# Fitting a nanobody to an arginine-rich helical face

How does a binder grip a surface that is both charged and greasy? Our target, a STAS domain-containing protein from Cytophagales, presents helices on which arginines surround tryptophan, tyrosine and leucine side chains. Charged groups need water or polar partners, while nonpolar ones prefer to be buried.

The target: MDVYHEILPDRYVLLLTESPVSANGTAADTLARCLLQAWRSGKTSVWVDCSRLHHLPANARDLLLRYQKRLGRRSVKLVLSKPNAEVQHAFADVAPDARPEIRTTEAQPE

The starting nanobody: QVQLVESGGGLVQAGGSLRLSCAASRSIFSLVGMGWYRQAPGKQRELVADILDDGSANYADSVKGRFTIARDNAKNTAYLQMNSLKPEDTAVYYCNAIDERNPAEDLWGQGTQVTVSS

Computed backbone of the complex, before any changes:
Amino acid sequence: MDVYHEILPDRYVLLLTESPVSANGTAADTLARCLLQAWRSGKTSVWVDCSRLHHLPANARDLLLRYQKRLGRRSVKLVLSKPNAEVQHAFADVAPDARPEIRTTEAQPE
Amino acid sequence: QVQLVESGGGLVQAGGSLRLSCAASRSIFSLVGMGWYRQAPGKQRELVADILDDGSANYADSVKGRFTIARDNAKNTAYLQMNSLKPEDTAVYYCNAIDERNPAEDLWGQGTQVTVSS
């Protein structure tokens, strides 16, 4: 899994993609650094674009849940955009208020 | 290798004040966030206050106006001034920190007991 970021005026955006290489040793570290920067950015929302992701690794899921708590304490919304069914199912055992908001379309924040 | 050392807990009468301190050892320039959580018996651990390295503070609604968090980056220390204490503030208070070099994990202190008698 690879992680890219873009800083927009109103939001922090992460893009998750499938990794073409077998070495996965730094993907979780890269995600954690991006999530930390999103947390300190002062943006009102953090968007994780899953449109190019087939499978969400367990450590990435756990990081997203950890940052859901951290961002929520500062009233910052964490949104997963365009996850496939498998990625959505990775959060099925988590209460809706304890997991990222799921958006299946390219929705604008209200 | 970073250790968090808490102090300042104890027993106080309702309406009283306490000041908690949390000192981090060694890697002082890498702590992005420091804060305090509390846990009463039979309850989940909850955020009380946190503060970023730029001084931006955040408080739980239950403590706003009564508690003040501050940090001294030169000493790598966070302080929680607790005024107008209530019996419902009785809990074990845990220092928390986030190390920029290991952002996937939290650093925790051992906890200090705060008991507010009616």

Numbering runs sequentially along each chain, not by an antibody scheme. Every structure and binding outcome here is a computational prediction, not a measurement. Each design makes swaps in the incumbent, the best nanobody so far, and is compared with it.

## 1. A57S

Problem: The binder's Ala57, in CDR2, only grazes the target's Arg74. True or false: A57S strengthens binding.

Solution: False; predicted binding is essentially unchanged, and the incumbent stays. The serine finds no lasting target contact, so its hydroxyl probably has little to offer.

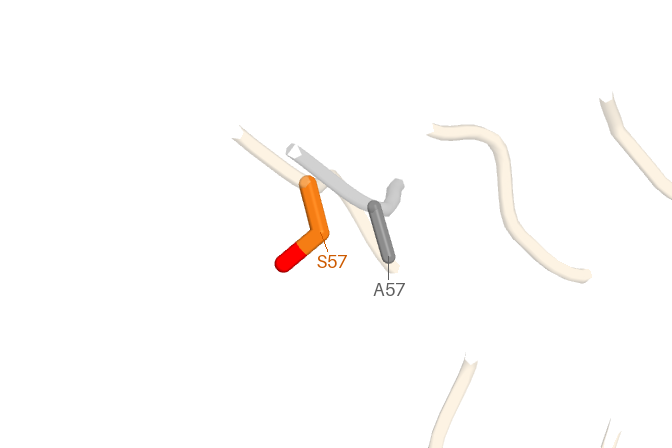
Close-up of A57S, with no target residue near enough to draw; throughout the close-ups, old side chains are gray, new ones orange and target residues blue. Each close-up shows one of several predicted models, with close polar atoms joined by dashes; the text goes by what most predictions agree on, which may be fewer bonds.

## 2. G33L+D50E

Problem: Gly33 in CDR1 brushes the target's Trp39, and Asp50 in CDR2 forms a salt bridge with its Arg74. Where does G33L+D50E stand relative to the incumbent?

Solution: Ahead in predicted binding, so both swaps carry forward. Leu33 and Glu50 pack against the target's Trp39, and the salt bridge moves to its Arg73. The binder's Ala104 gains contact with target Ala28 and Asp29, though some contacts elsewhere lapse. Covering the tryptophan's broad ring plausibly helps, but neither swap can claim the credit alone.

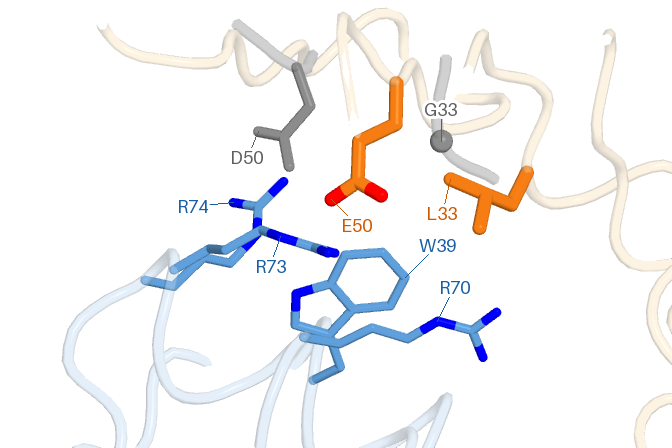
G33L+D50E beside target Trp39, Arg70, Arg73 and Arg74.

## 3. R101G+P103A

Problem: In CDR3, Arg101 skims the target's Arg33, while Pro103 rests against its Asp29, Ala32 and Arg33. Would you expect R101G+P103A to destabilise the complex?

Solution: Yes, the predicted loss is large, and no reliable binding arrangement emerges. Losing proline's ring and adding a glycine may leave the loop too flexible. The incumbent stays.

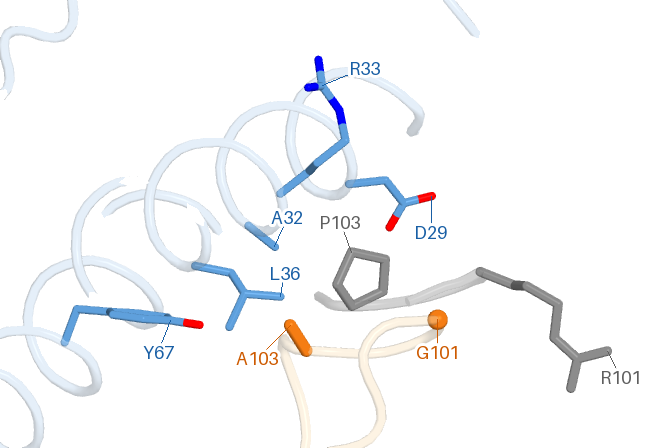
R101G+P103A with target Asp29, Ala32, Arg33, Leu36 and Tyr67.

## 4. L33I+S56G

Problem: The binder's Leu33 lies against target Trp39, and Ser56 in CDR2 hydrogen-bonds to target Arg74. Does L33I+S56G make a better binder?

Solution: No, a worse one by prediction. Ile33 keeps target Trp39 and also reaches Leu36, but Gly56 holds no steady contact, and the binder's Ala104 loses its backbone hydrogen bond to target Asp29. The missing hydroxyl is a reasonable suspect, though isoleucine's different branching could contribute.

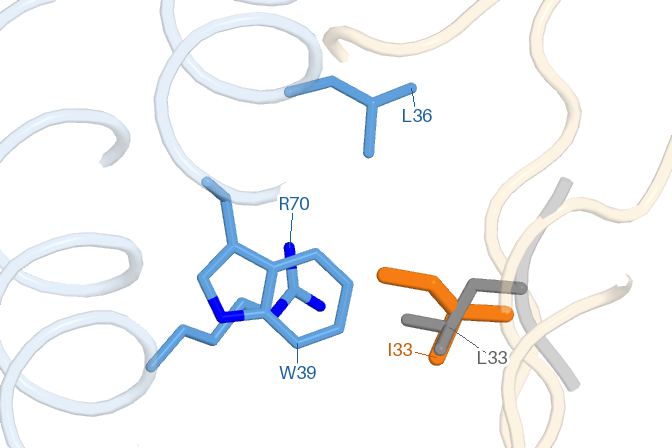
L33I beside target Leu36, Trp39 and Arg70.

## 5. D106E

Problem: Asp106 in CDR3 forms salt bridges with the target's Arg66 and Arg70. What does D106E do to the strength of the complex?

Solution: It strengthens the modelled complex and joins the incumbent. Glu106 keeps the salt bridges and also packs against target Arg66. The binder's Glu50 now pairs with target Arg70, and its Ala57 backbone bonds to target Arg74, although its Val32 leaves target Leu36. The extra methylene probably lets the acid reach its partners while lying along an arginine's stem.

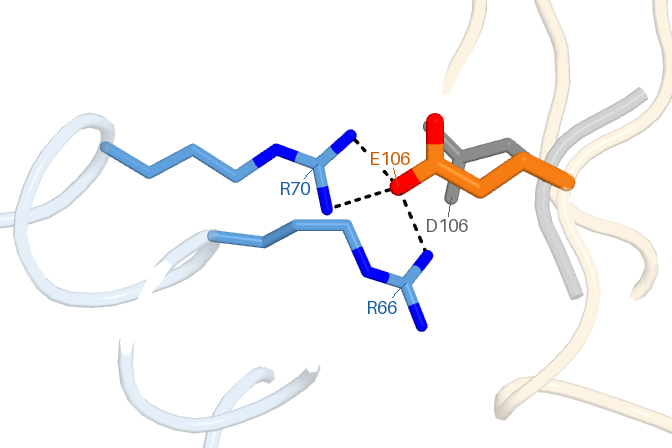
D106E with target Arg66 and Arg70.

## 6. E50L+S56A

Problem: The binder's Glu50 packs against target Trp39 and Arg70 and pairs with the latter's charge; its Ser56 hydrogen-bonds to target Arg74. True or false: E50L+S56A strengthens binding.

Solution: False; predicted binding is far weaker, with no trustworthy placement of the nanobody. Both swaps remove polar partners from arginines, which nonpolar side chains presumably cannot replace.

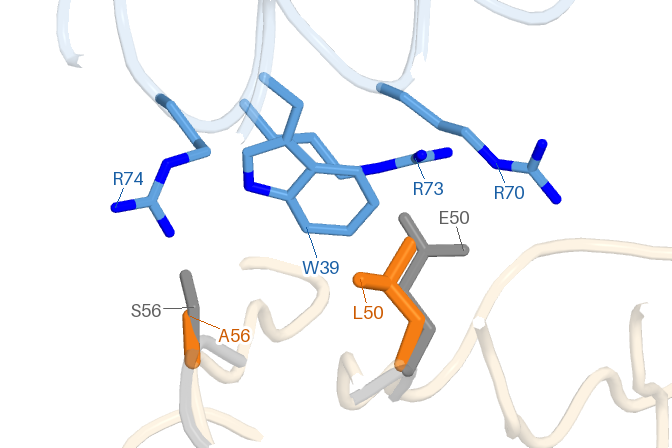
E50L+S56A overlaid on the earlier pose, with target Trp39, Arg70, Arg73 and Arg74.

## 7. E50W+A104H

Problem: The binder's Glu50 again sits against target Trp39 and Arg70. Ala104 in CDR3 nestles against target Ala28 and Asp29, its backbone hydrogen-bonding to Asp29 and Arg66. Where does E50W+A104H stand against the incumbent?

Solution: Far behind in the prediction, which settles on no convincing complex. Tryptophan gives up the negative charge, and histidine may crowd a space that suits a methyl group. Either could be responsible.

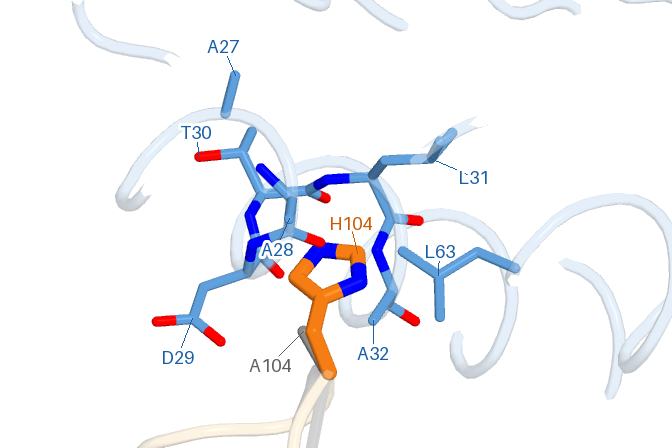
A104H overlaid on the earlier pose, with target residues including Ala28, Asp29, Ala32 and Leu63.

## 8. L52S+A104P

Problem: Leu52 in CDR2 leans on the target's Trp39, while the binder's Ala104 uses its backbone to bond with target Asp29 and Arg66. Would you expect L52S+A104P to destabilise the complex?

Solution: Yes, severely, according to the prediction, which leaves the docking uncertain. Serine offers little nonpolar surface, and proline has no backbone NH to donate, so the design may undermine separate footholds at once.

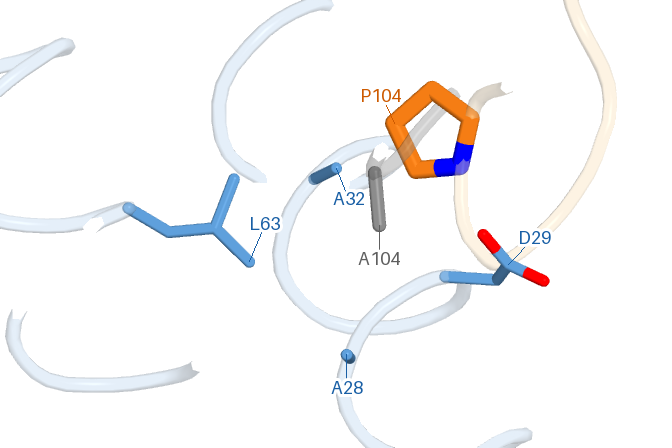
A104P overlaid on the earlier pose, with target Ala28, Asp29, Ala32 and Leu63.

## 9. D53L+I98L

Problem: Asp53 in CDR2 forms a salt bridge with target Arg40, and Ile98 in CDR3 lightly touches target Leu36, Tyr67 and Arg70. Does D53L+I98L make a better binder?

Solution: No, it is predicted to be worse. Leu53 has no stable contact. Leu98 packs against target Arg70, while the binder's Glu50 loses its hold on that arginine and on Trp39. The binder's Glu100 and Arg101 pick up target Arg40 and Arg33, respectively, but this apparently fails to repay the lost CDR2 contacts.

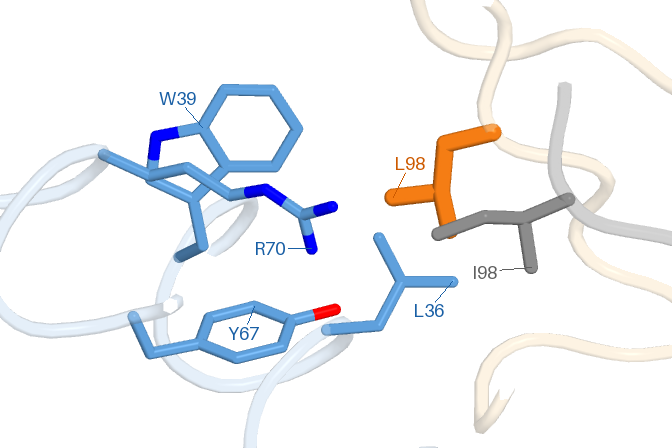
I98L among target Leu36, Trp39, Tyr67 and Arg70.

## 10. A57S

Problem: In the current incumbent, the binder's Ala57 hydrogen-bonds through its backbone to target Arg74. What does A57S do to the strength of the complex now?

Solution: Nothing notable in the prediction, so alanine stays. Serine keeps the same bond, which needs no particular side chain. The binder's Val32 regains target Leu36, while its Glu50 loses packing against target Arg70.

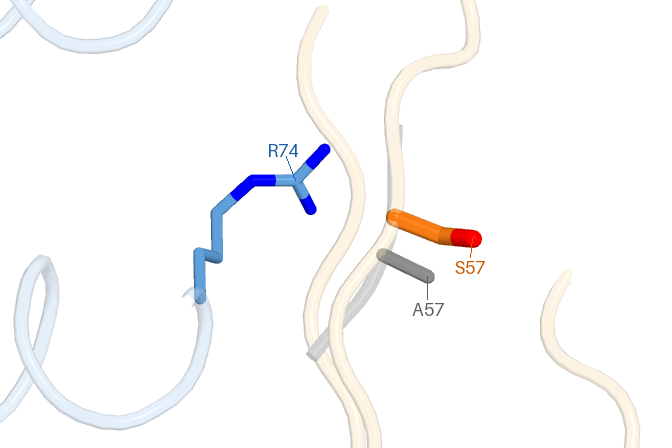
A57S beside target Arg74.

## 11. A57S+E100D

Problem: The binder's Ala57 and, in CDR3, Glu100 make backbone hydrogen bonds to target Arg74 and Arg33, respectively. True or false: A57S+E100D strengthens binding.

Solution: True; predicted binding improves, and both swaps enter the incumbent. Those bonds persist, while the binder's Ser56 gains a hydrogen bond to target Trp39 and its Ala104 packs against target Leu63. Since A57S alone was neutral, the gain probably comes from E100D or from the combination. The swapped residues' own contacts do not explain it.

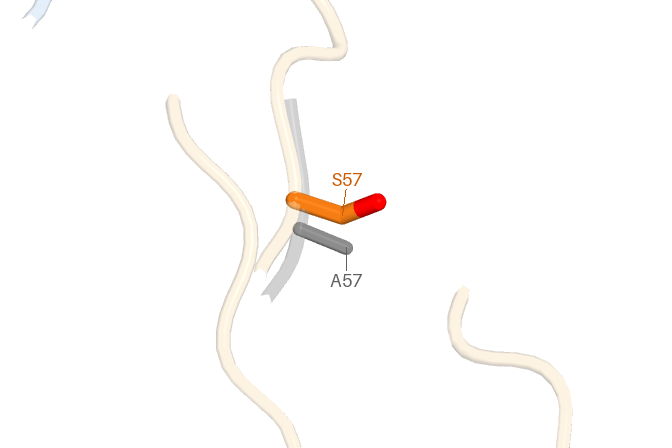
A57S, with no target residue near enough to draw.

## 12. L52R

Problem: The binder's Leu52 packs against target Trp39. Where does L52R stand relative to the incumbent?

Solution: Far behind in predicted binding. Arg52 packs against target Trp39 and Arg40, but brings positive charge close to Arg40 and Arg74. The binder's Ile98 gains target Arg70, while its Glu50 loses both Arg70 and Trp39. Repulsion and extra length probably unsettle a spot that leucine fits well.

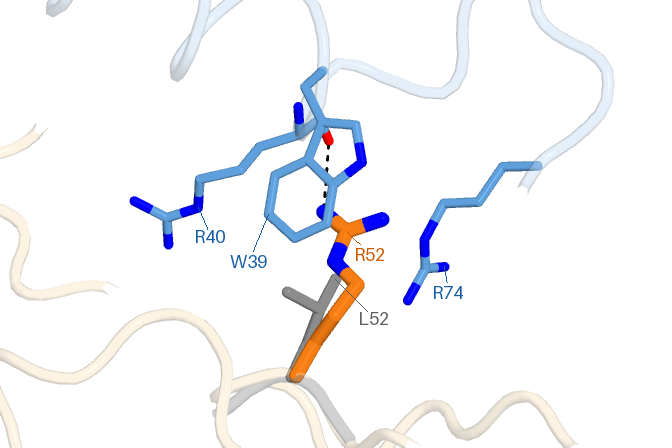
L52R with target Trp39, Arg40 and Arg74, the old binder overlaid on the new pose.

## 13. D53E+S57F

Problem: The binder's Asp53 pairs with target Arg40, and its Ser57 backbone bonds to target Arg74. Would you expect D53E+S57F to destabilise the complex?

Solution: Yes, the complex is predicted to be less stable. Both interactions survive, but the neighbouring Ser56 loses its hydrogen bonds to target Trp39 and Arg74. Either larger side chain might nudge CDR2 out of position.

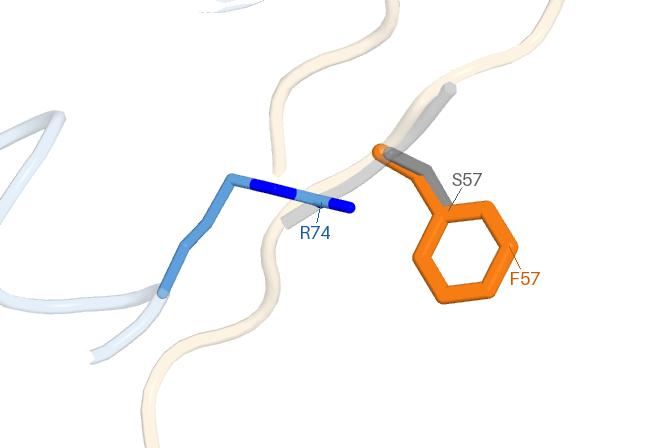
S57F beside target Arg74.

## 14. D53E+S56V

Problem: The binder's Asp53 pairs with target Arg40, and its Ser56 hydrogen-bonds to target Trp39 and Arg74. Does D53E+S56V make a better binder?

Solution: No, a far worse one by prediction. Glu53 keeps the salt bridge and adds packing, but Val56 only grazes target Arg74, and the binder's Asn58 lets go of that arginine. Every design that replaces Ser56 has fallen behind, suggesting that its hydroxyl matters, although each carries a second swap.

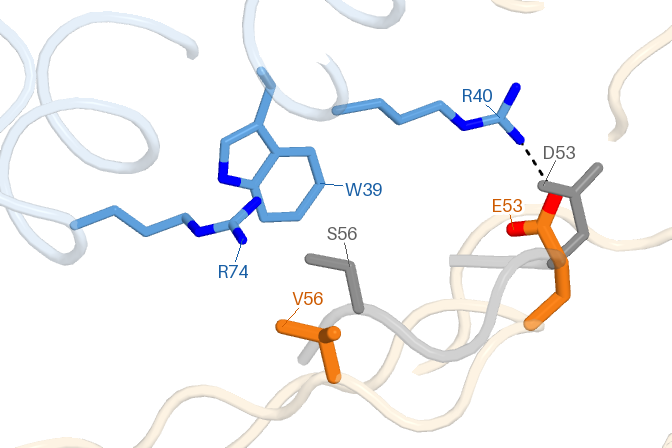
D53E+S56V with target Trp39, Arg40 and Arg74.

## 15. P103E

Problem: The binder's Pro103 sits against target Asp29, Ala32 and Arg33. What does P103E do to the strength of the complex?

Solution: It greatly weakens the modelled complex, leaving no dependable pose. This swap isolates the proline. Consistent with design 3, its compact, rigid ring probably shapes the loop for this patch; glutamate may also be repelled by target Asp29.

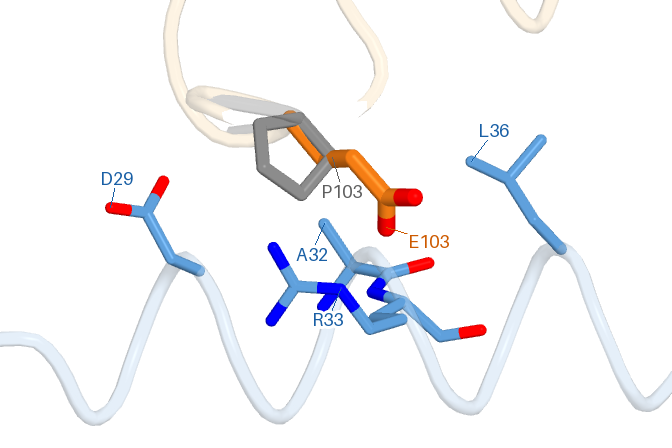
P103E overlaid on the earlier pose, with target Asp29, Ala32, Arg33 and Leu36.

## 16. V32T+L52F

Problem: Val32 in CDR1 packs against target Leu36, and the binder's Leu52 against target Trp39. True or false: V32T+L52F strengthens binding.

Solution: False; predicted binding drops sharply. Thr32 keeps target Leu36, but Phe52 leaves Trp39 for Leu36 and Arg40. Despite new contacts elsewhere, the binder's Glu50 loses target Arg70 and its Ser56 loses target Trp39. The bulky ring may rearrange CDR2, though threonine's polarity could share the blame.

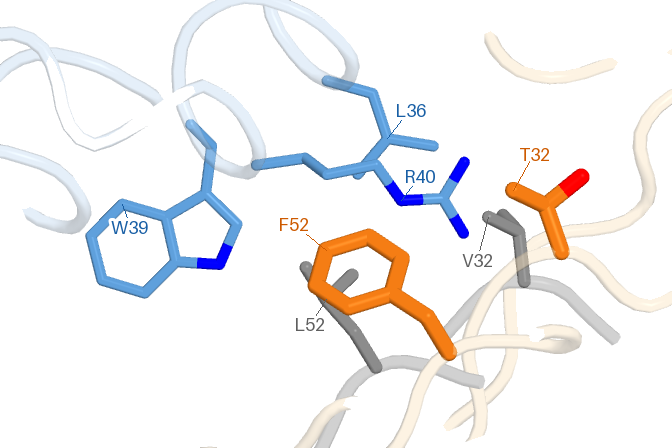
V32T+L52F with target Leu36, Trp39 and Arg40.

## What this target wants

The best design is number 11, carrying G33L+D50E+A57S+E100D+D106E. Its predicted binding is far better than that of the starting nanobody, and its interface is modelled with confidence.

The final nanobody: QVQLVESGGGLVQAGGSLRLSCAASRSIFSLVLMGWYRQAPGKQRELVAEILDDGSSNYADSVKGRFTIARDNAKNTAYLQMNSLKPEDTAVYYCNAIDDRNPAEELWGQGTQVTVSS

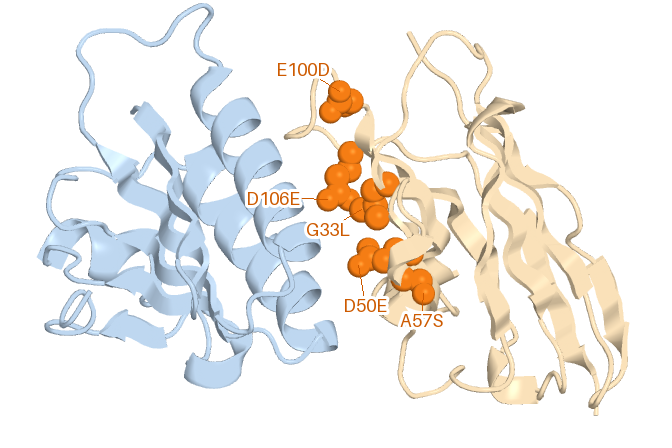
The final complex, target pale blue and binder pale orange, with side chains that differ from the start as orange spheres.

The predictions favor acids that reach the target's arginines: binder Glu50 for Arg70, Glu106 for Arg66 and Arg70, and Asp53 for Arg40. Length matters case by case, since glutamate helps at 106 while both designs with glutamate at 53 fall behind.

Around target Trp39, they favor leucines at binder positions 33 and 52, with the small polar Ser56 and Asn58 also engaging target Arg74. The binder's Val32 and framework Leu47 add packing against target Leu36 and Arg73, respectively. In CDR3, rigid Pro103 and small Ala104 fit the patch around target Asp29. Binder Ser57 and Asp100 contact the target through their backbones.

The predictions disfavor positive charge at binder position 52 and loss of Pro103, each shown by a lone swap. Paired swaps also caution against removing the acids at 50 and 53, stripping the hydroxyl from 56, or adding bulk at 52, 57 or 104.